Target, the ribonuclease P protein component of Xylella fastidiosa: MNSCKRFPRSARICLRSEYYVAFEQGRRYSSVLLRLHHLPTSGPVRLGLVVSRRVDIRAVNRNRIKRALREVMRQIAYKLVPGDYVVVVRQTAKDVSNAELSVALLSLLRRIGALPLAPIDNAMLPFFERNCSRK

Starting nanobody: EVQLVESGGGLVQTGGSLRLSCTASGSILSLRLMGWYRQVPGTQYELVAGITSSGNTDYEDSVKGRFTISRDNAKNTLYLQMNSLKPEDTGMYYCAGFDRRLLIDSWGQGTQVTVSS

Predicted structure:
């Protein structure tokens, strides 16, 4: 019944070619911690994660980061614009908390237009719009 | 809330160098994550370089080896040393930081960098 928060195995991008299409054709936003690519499609929300050894040589930490990002996507996939999302984790993310990763990903999803503006703080919306709309 | 002010932009020839500064109204120790972003007219903001309070850095591929980000906590200043500048580096450069609450960004007003051929 309430499967909107599930993130099944079919929601993972598995093919290298699909990653490359998202990199080449998708919209891209970068932050200090993450780079996000979104390729809109008529299909379901799918997630690809890139957490290389350059972020951390320790597999336990790379897996922590992957789990944190998957959990964010699991919670909000039902609100997202359909398509393929590829998240590339930067070296700066090595020692940041799961909460910091969550905020960074949600912020990028809002900036790319995949998620409605969340009320981080309604008093801050004019600031965001002014700086972001200067593009 | 910490206010950020960028400076150091200008007109420079291809191959030249500039150093951008971002001075904070207070301690940057509260800004766990800081970075330089740029916007080329008609495009989205893109990250140029980022730095954490622990000193970890990362760079966009297009600037690796040419740009260096650093922070001076005693002077409450973030720097971007830009070497071997190219016309493609032309744009408005912004300093940004996230505080400890992680929900509030601080952004400067920007400084223009123009690289002529």

The site combined a target strand and loop, Arg27 to Leu33, with a largely helical stretch from Arg90 to Arg111. In the starting design, binder framework residues Glu46 and Glu60 and CDR2 residue Asp58 formed salt bridges at target Arg28 and Arg90. CDR1 met target Val32, Leu33 and Glu100, while CDR3 lay against Glu100 and Val103. Numbering is sequential along each chain rather than by an antibody scheme.

All structures and binding effects described here were predicted by computation, not measured in a laboratory. Each design was built from, and compared with, the best so far, called the baseline.

With Thr57→Pro in CDR2 and Ile104→Tyr in CDR3, the modelled interface deteriorated. Position 57 lost its backbone hydrogen bond to target Gln91, and position 104 made no lasting contact before or after. The binder shifted, and its Glu46 lost the salt bridge to target Arg28. Neither replacement could be blamed alone.

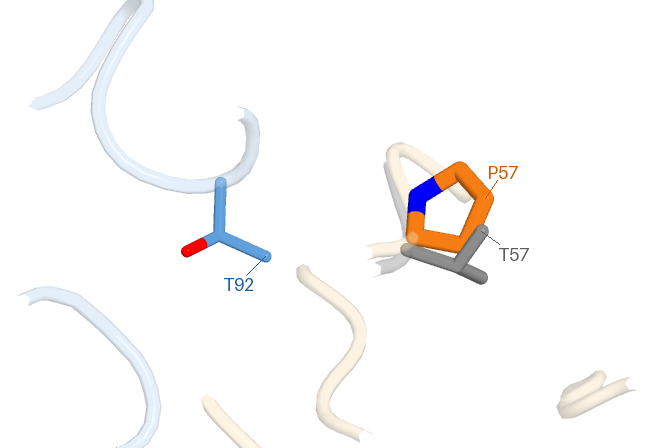
Thr57→Pro beside target Thr92, with the old side chain in gray, the new one in orange and the target in blue. Only one of the repeated predictions is pictured each time, with dashes for its possible hydrogen bonds; the discussion ignores those that don't recur across predictions.

Arg32→Gln in CDR1 made the modelled interface deteriorate sharply. The arginine had rested against target Glu100 in a salt bridge, and the variant could not be placed reliably. Glutamine keeps much of the length without the charge, so it may have taken up room while offering little in return.

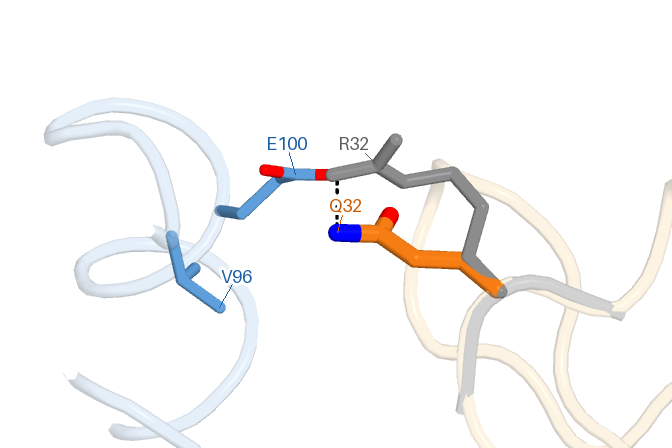
Arg32→Gln near target Val96 and Glu100.

Leu102→Tyr in CDR3 left the modelled interface about level. The ring covered target Glu100 and Val103 as leucine had, finding no additional partner, and binder Glu46 lost its salt bridge to target Arg28. The starting design remained the baseline.

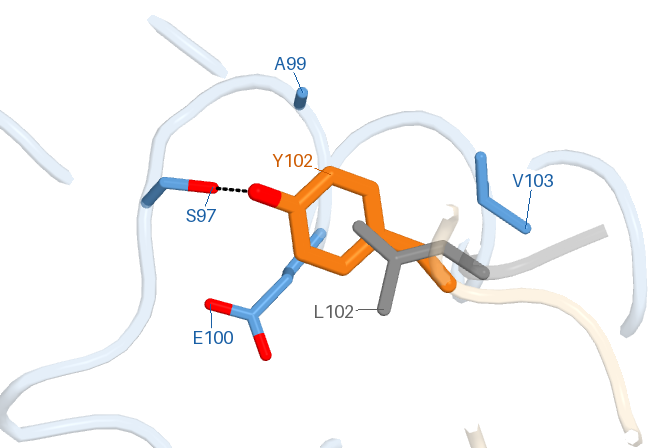
Leu102→Tyr with target Ser97, Ala99, Glu100 and Val103.

When Gly50→Ala in CDR2 was combined with Leu102→Ile, the modelled interface deteriorated severely. Gly50 had grazed target Val32 and Thr92, and Leu102 had leaned on the target helix. An added methyl group or branching nearer the backbone could have disturbed the fit, but no dependable pose emerged to show which.

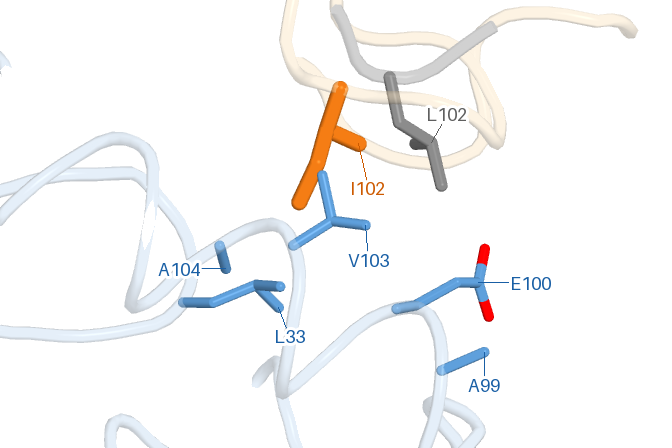
Leu102→Ile among target Leu33, Ala99, Glu100, Val103 and Ala104.

Thr57→Pro with Leu103→Phe in CDR3 produced no clear change in the modelled interface. This time proline kept the backbone hydrogen bond to target Gln91, and phenylalanine took over the contact with target Val103. Binder Arg100 gained packing against target Glu100, while binder Glu46 again lost its salt bridge. Neither replacement was kept.

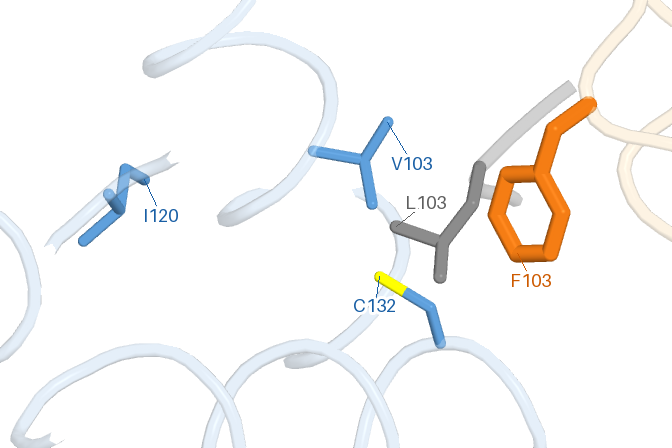
Leu103→Phe with target Val103, Ile120 and Cys132.

After Arg32→Ser, the modelled interface improved. A hydrogen bond replaced the salt bridge to target Glu100, and the binder shifted, bringing its Phe98 onto target Val103 while its Asp58 lost a hydrogen bond to the target Gln91 backbone. Compared with glutamine, the short serine may have allowed a closer approach while still satisfying the carboxylate. This became the baseline.

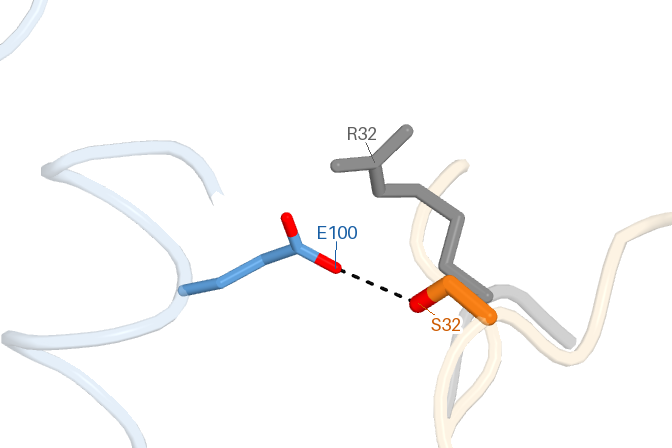
Arg32→Ser beside target Glu100.

The CDR2 replacements Ser54→His and Asn56→Leu caused the modelled interface to deteriorate. Histidine lost serine's faint contact with target Asp95, and leucine only skimmed target Gln91, Thr92 and Lys94, a polar edge that probably offered it little burial. A new backbone hydrogen bond from binder Tyr59 to target Arg90 in the shifted pose did not compensate.

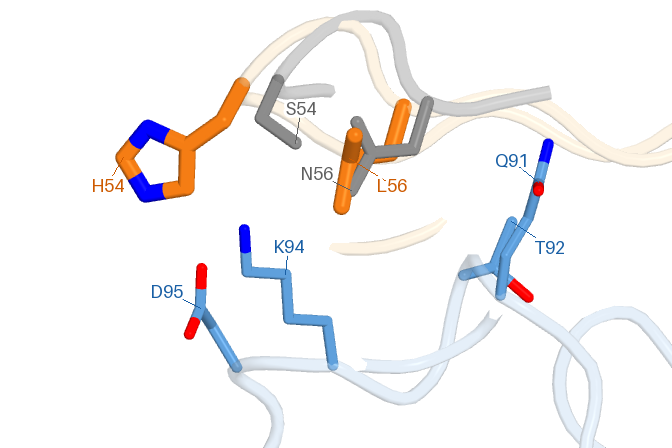
Ser54→His and Asn56→Leu near target Gln91, Thr92, Lys94 and Asp95.

A steep deterioration of the modelled interface followed Gly35→Asn in CDR1 and Thr52→Leu in CDR2. Gly35 had sat just within reach of target Val32, and Thr52 against target Thr92. Both replacements added bulk, which suggested crowding, although the variant's placement was too uncertain to confirm it.

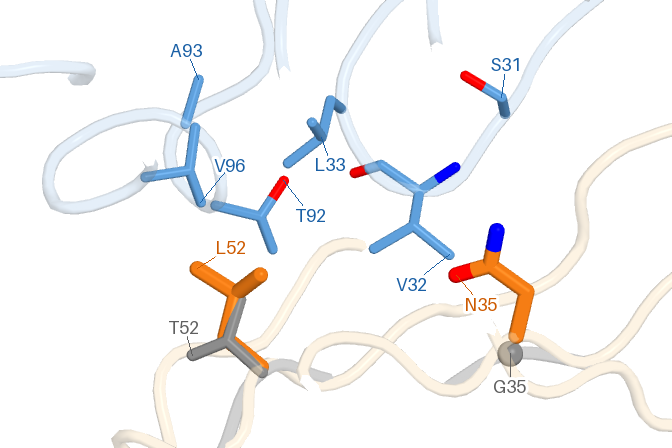
Gly35→Asn and Thr52→Leu, laid onto the earlier design's pose, near target Val32, Leu33 and Thr92.

With Ser54→Gly and Asn56→Arg, the modelled interface held roughly steady. Arginine lay along target Gln91, Thr92 and Lys94, which asparagine had only brushed, but its charge close to Lys94 may have cancelled the gain. Glycine made no stable contact. The baseline stayed.

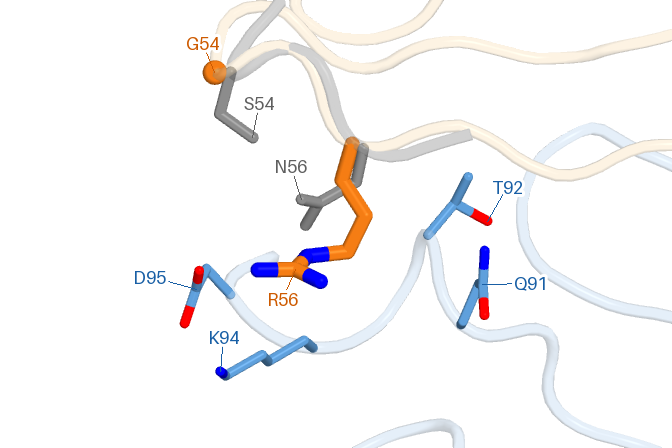
Ser54→Gly and Asn56→Arg with target Gln91, Thr92, Lys94 and Asp95.

In the design carrying Ser32→Ala and Ser54→Arg, the modelled interface deteriorated. Alanine had no hydroxyl to offer target Glu100, a plausible but unisolated cause, while arginine reached target Asp95. As the binder moved, its Leu102 returned to the helix and its Asp58 regained the bond to target Gln91, but its Phe98 left target Val103.

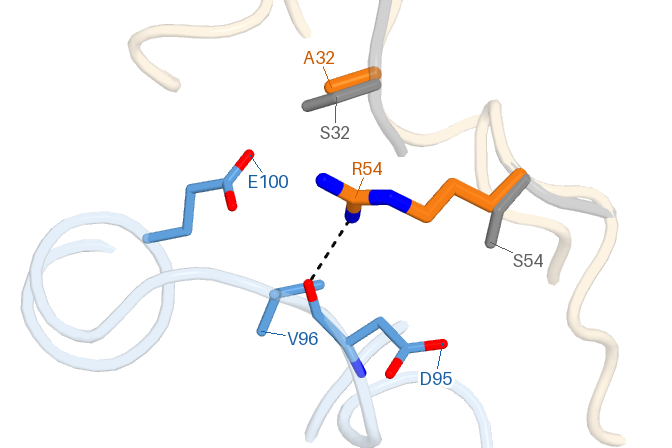
Ser32→Ala and Ser54→Arg near target Asp95, Val96 and Glu100.

Arg100→Asp and Leu103→Glu, both in CDR3, made the modelled interface deteriorate greatly. Binder Arg100 had lightly touched target Glu100, whereas Leu103 had no consistent partner in this baseline. No reliable pose was found, so repulsion between the new aspartate and target Glu100 remained an inference.

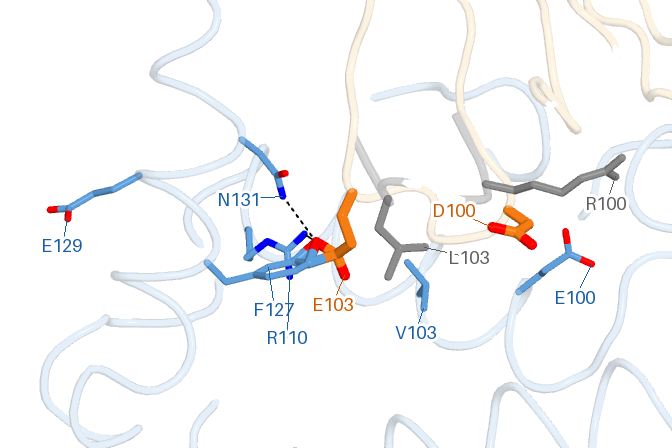
Arg100→Asp and Leu103→Glu with target residues including Glu100, Val103 and Arg110.

When Leu103→Glu was paired with Asp105→Glu in CDR3, the modelled interface improved. Asp105 had scarcely reached target Ser107, but glutamate, one methylene longer, formed a salt bridge with target Arg111. Glu103 made no persistent contact, and its tolerance here pointed toward Asp100 as the previous design's problem. The pose shifted: binder Phe98 moved from target Val103 to Val32, with binder Leu102 taking its place. Binder Asp58 recovered its hydrogen bond while Ser32 lost its own. Both replacements joined Ser32 in the baseline.

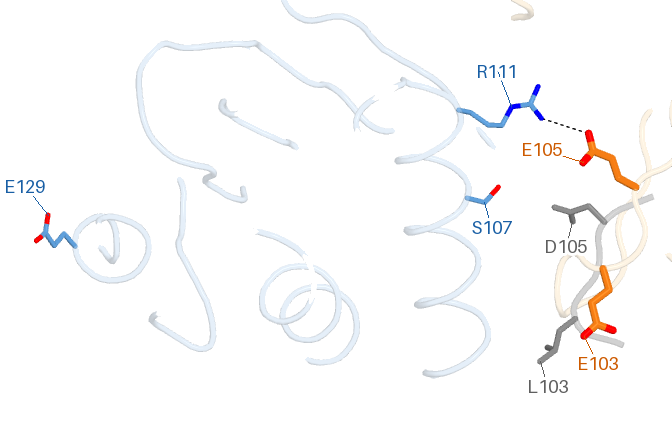
Leu103→Glu and Asp105→Glu with target Ser107, Arg111 and Glu129.

Asn56→Arg alone left the modelled interface essentially unchanged and was not retained. It added packing against target Thr92 and Lys94 and a salt bridge to Asp95. The like charge of Lys94, and the departure of binder Phe98 from target Val32, may have offset these gains.

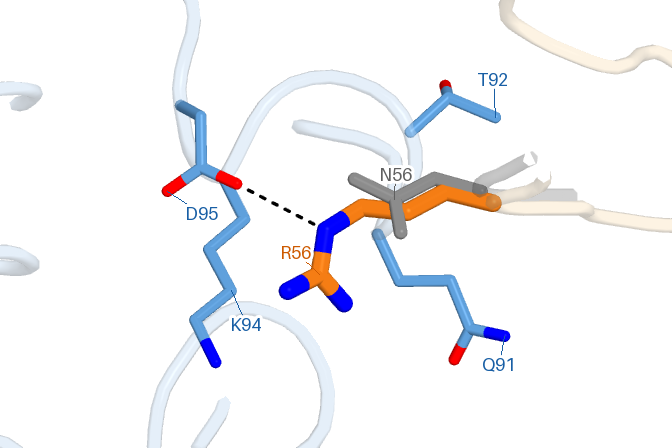
Asn56→Arg among target Gln91, Thr92, Lys94 and Asp95.

With Asn56→Arg and Leu102→Ala together, the modelled interface deteriorated. Arginine behaved much as before, but alanine kept little of leucine's contact with target Val103. Since Asn56→Arg alone had been neutral, lost hydrophobic cover was the likely cause, despite a new contact between binder Glu105 and target Phe127.

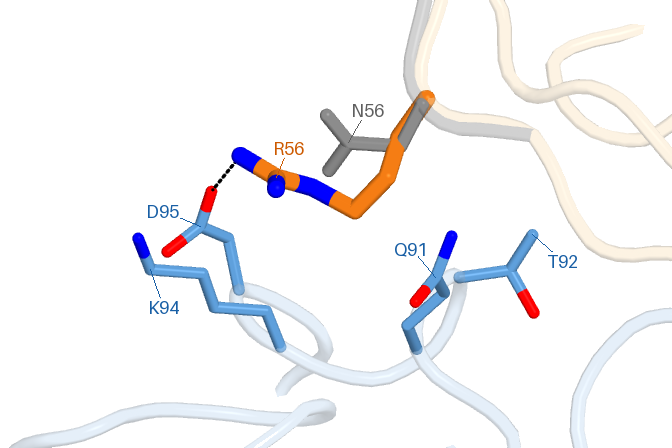
Asn56→Arg near target Gln91, Thr92, Lys94 and Asp95, with the old binder laid onto the new pose.

The CDR3 replacements Phe98→Leu and Arg100→Val improved the modelled interface. Position 98 moved from target Val32 to Val103 and Ala104, and position 100 traded a salt bridge with target Glu100 for packing across Ala99, Glu100 and Val103. Together, the compact aliphatic side chains seemed to fit the helix better. In the shifted pose, binder Ser32 regained its hydrogen bond and framework Tyr37 engaged target Ser31 and Arg111, although binder Asp58 and Leu102 lost contacts. This design became the baseline.

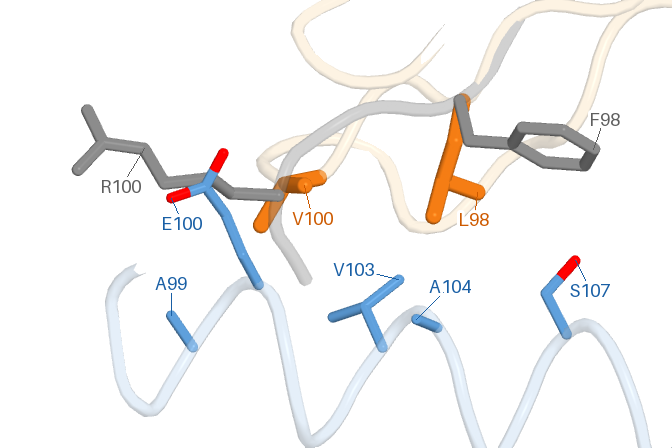
Phe98→Leu and Arg100→Val near target Ala99, Glu100, Val103 and Ala104, with the old binder laid onto the new pose.

Leu29→Ser and Leu33→Ser in CDR1 made little difference to the modelled interface. Position 29 remained without a regular partner. Ser33 still met target Val32 and Leu33 and added hydrogen bonds to Glu100, but binder Leu98 and Val100 slipped off target Val103, apparently an even exchange. The baseline stood.

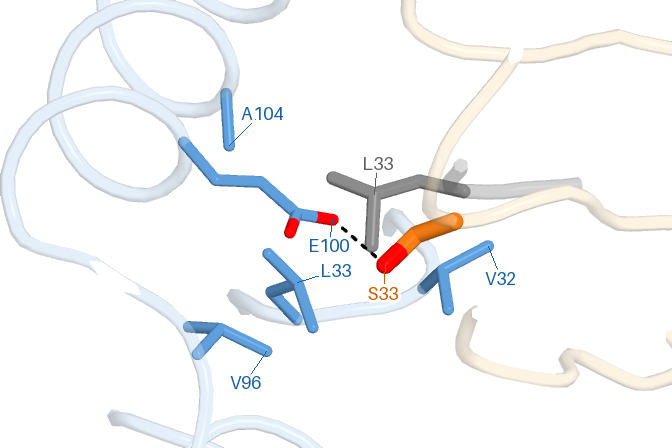
Binder Leu33→Ser with target Val32, Leu33, Val96, Glu100 and Ala104.

After Leu33→Val and Thr52→Ser, the modelled interface was about the same. Valine preserved the packing against target Val32 and Leu33, while serine, lacking threonine's methyl, only grazed target Thr92. Binder Tyr37 switched its hydrogen bond from target Arg111 to the Val32 backbone, binder Glu103 gained a backbone hydrogen bond to target Arg110, and binder Leu98 left target Val103. Neither replacement was kept.

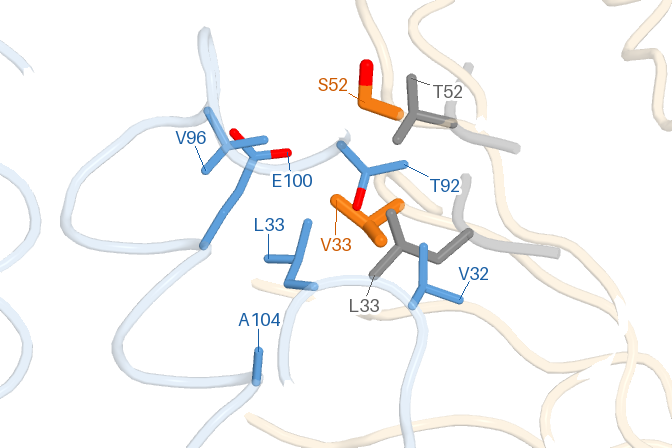
Binder Leu33→Val and Thr52→Ser near target Val32, Leu33, Thr92 and Glu100.

The best design carried Arg32→Ser, Phe98→Leu, Arg100→Val, Leu103→Glu and Asp105→Glu. Its modelled interface was predicted with confidence and had improved greatly over the start.

Final nanobody: EVQLVESGGGLVQTGGSLRLSCTASGSILSLSLMGWYRQVPGTQYELVAGITSSGNTDYEDSVKGRFTISRDNAKNTLYLQMNSLKPEDTGMYYCAGLDVRLEIESWGQGTQVTVSS

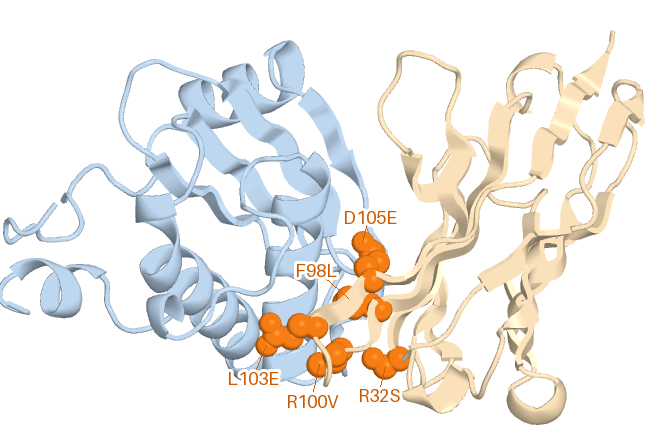
The whole final complex, with the target in pale blue, the binder in pale orange and side chains that differ from the start as orange spheres.

The predictions favored compact hydrophobic side chains at binder positions 98 and 100, covering the target helix around Val103. Flanking them were a small hydrogen-bond donor at 32 for target Glu100 and a glutamate at 105 long enough to reach target Arg111. Of these gains, only the serine's was isolated. Elsewhere, binder Leu33, Tyr37 and Leu47 covered target Ser30 to Leu33, binder Thr52 and Thr57 met target Thr92 and Gln91, and the binder's acidic Asp58 and Glu60 paired with target Arg90 and Arg28.

Binder position 33 tolerated smaller residues, and arginine at 56 added contacts without predicted benefit. The predictions disfavored glutamine at 32 and, less certainly because the replacements came in pairs, added bulk at 35, 50 or 52, an acid at 100, and trimming the side chain that covered target Val103 without supplying another.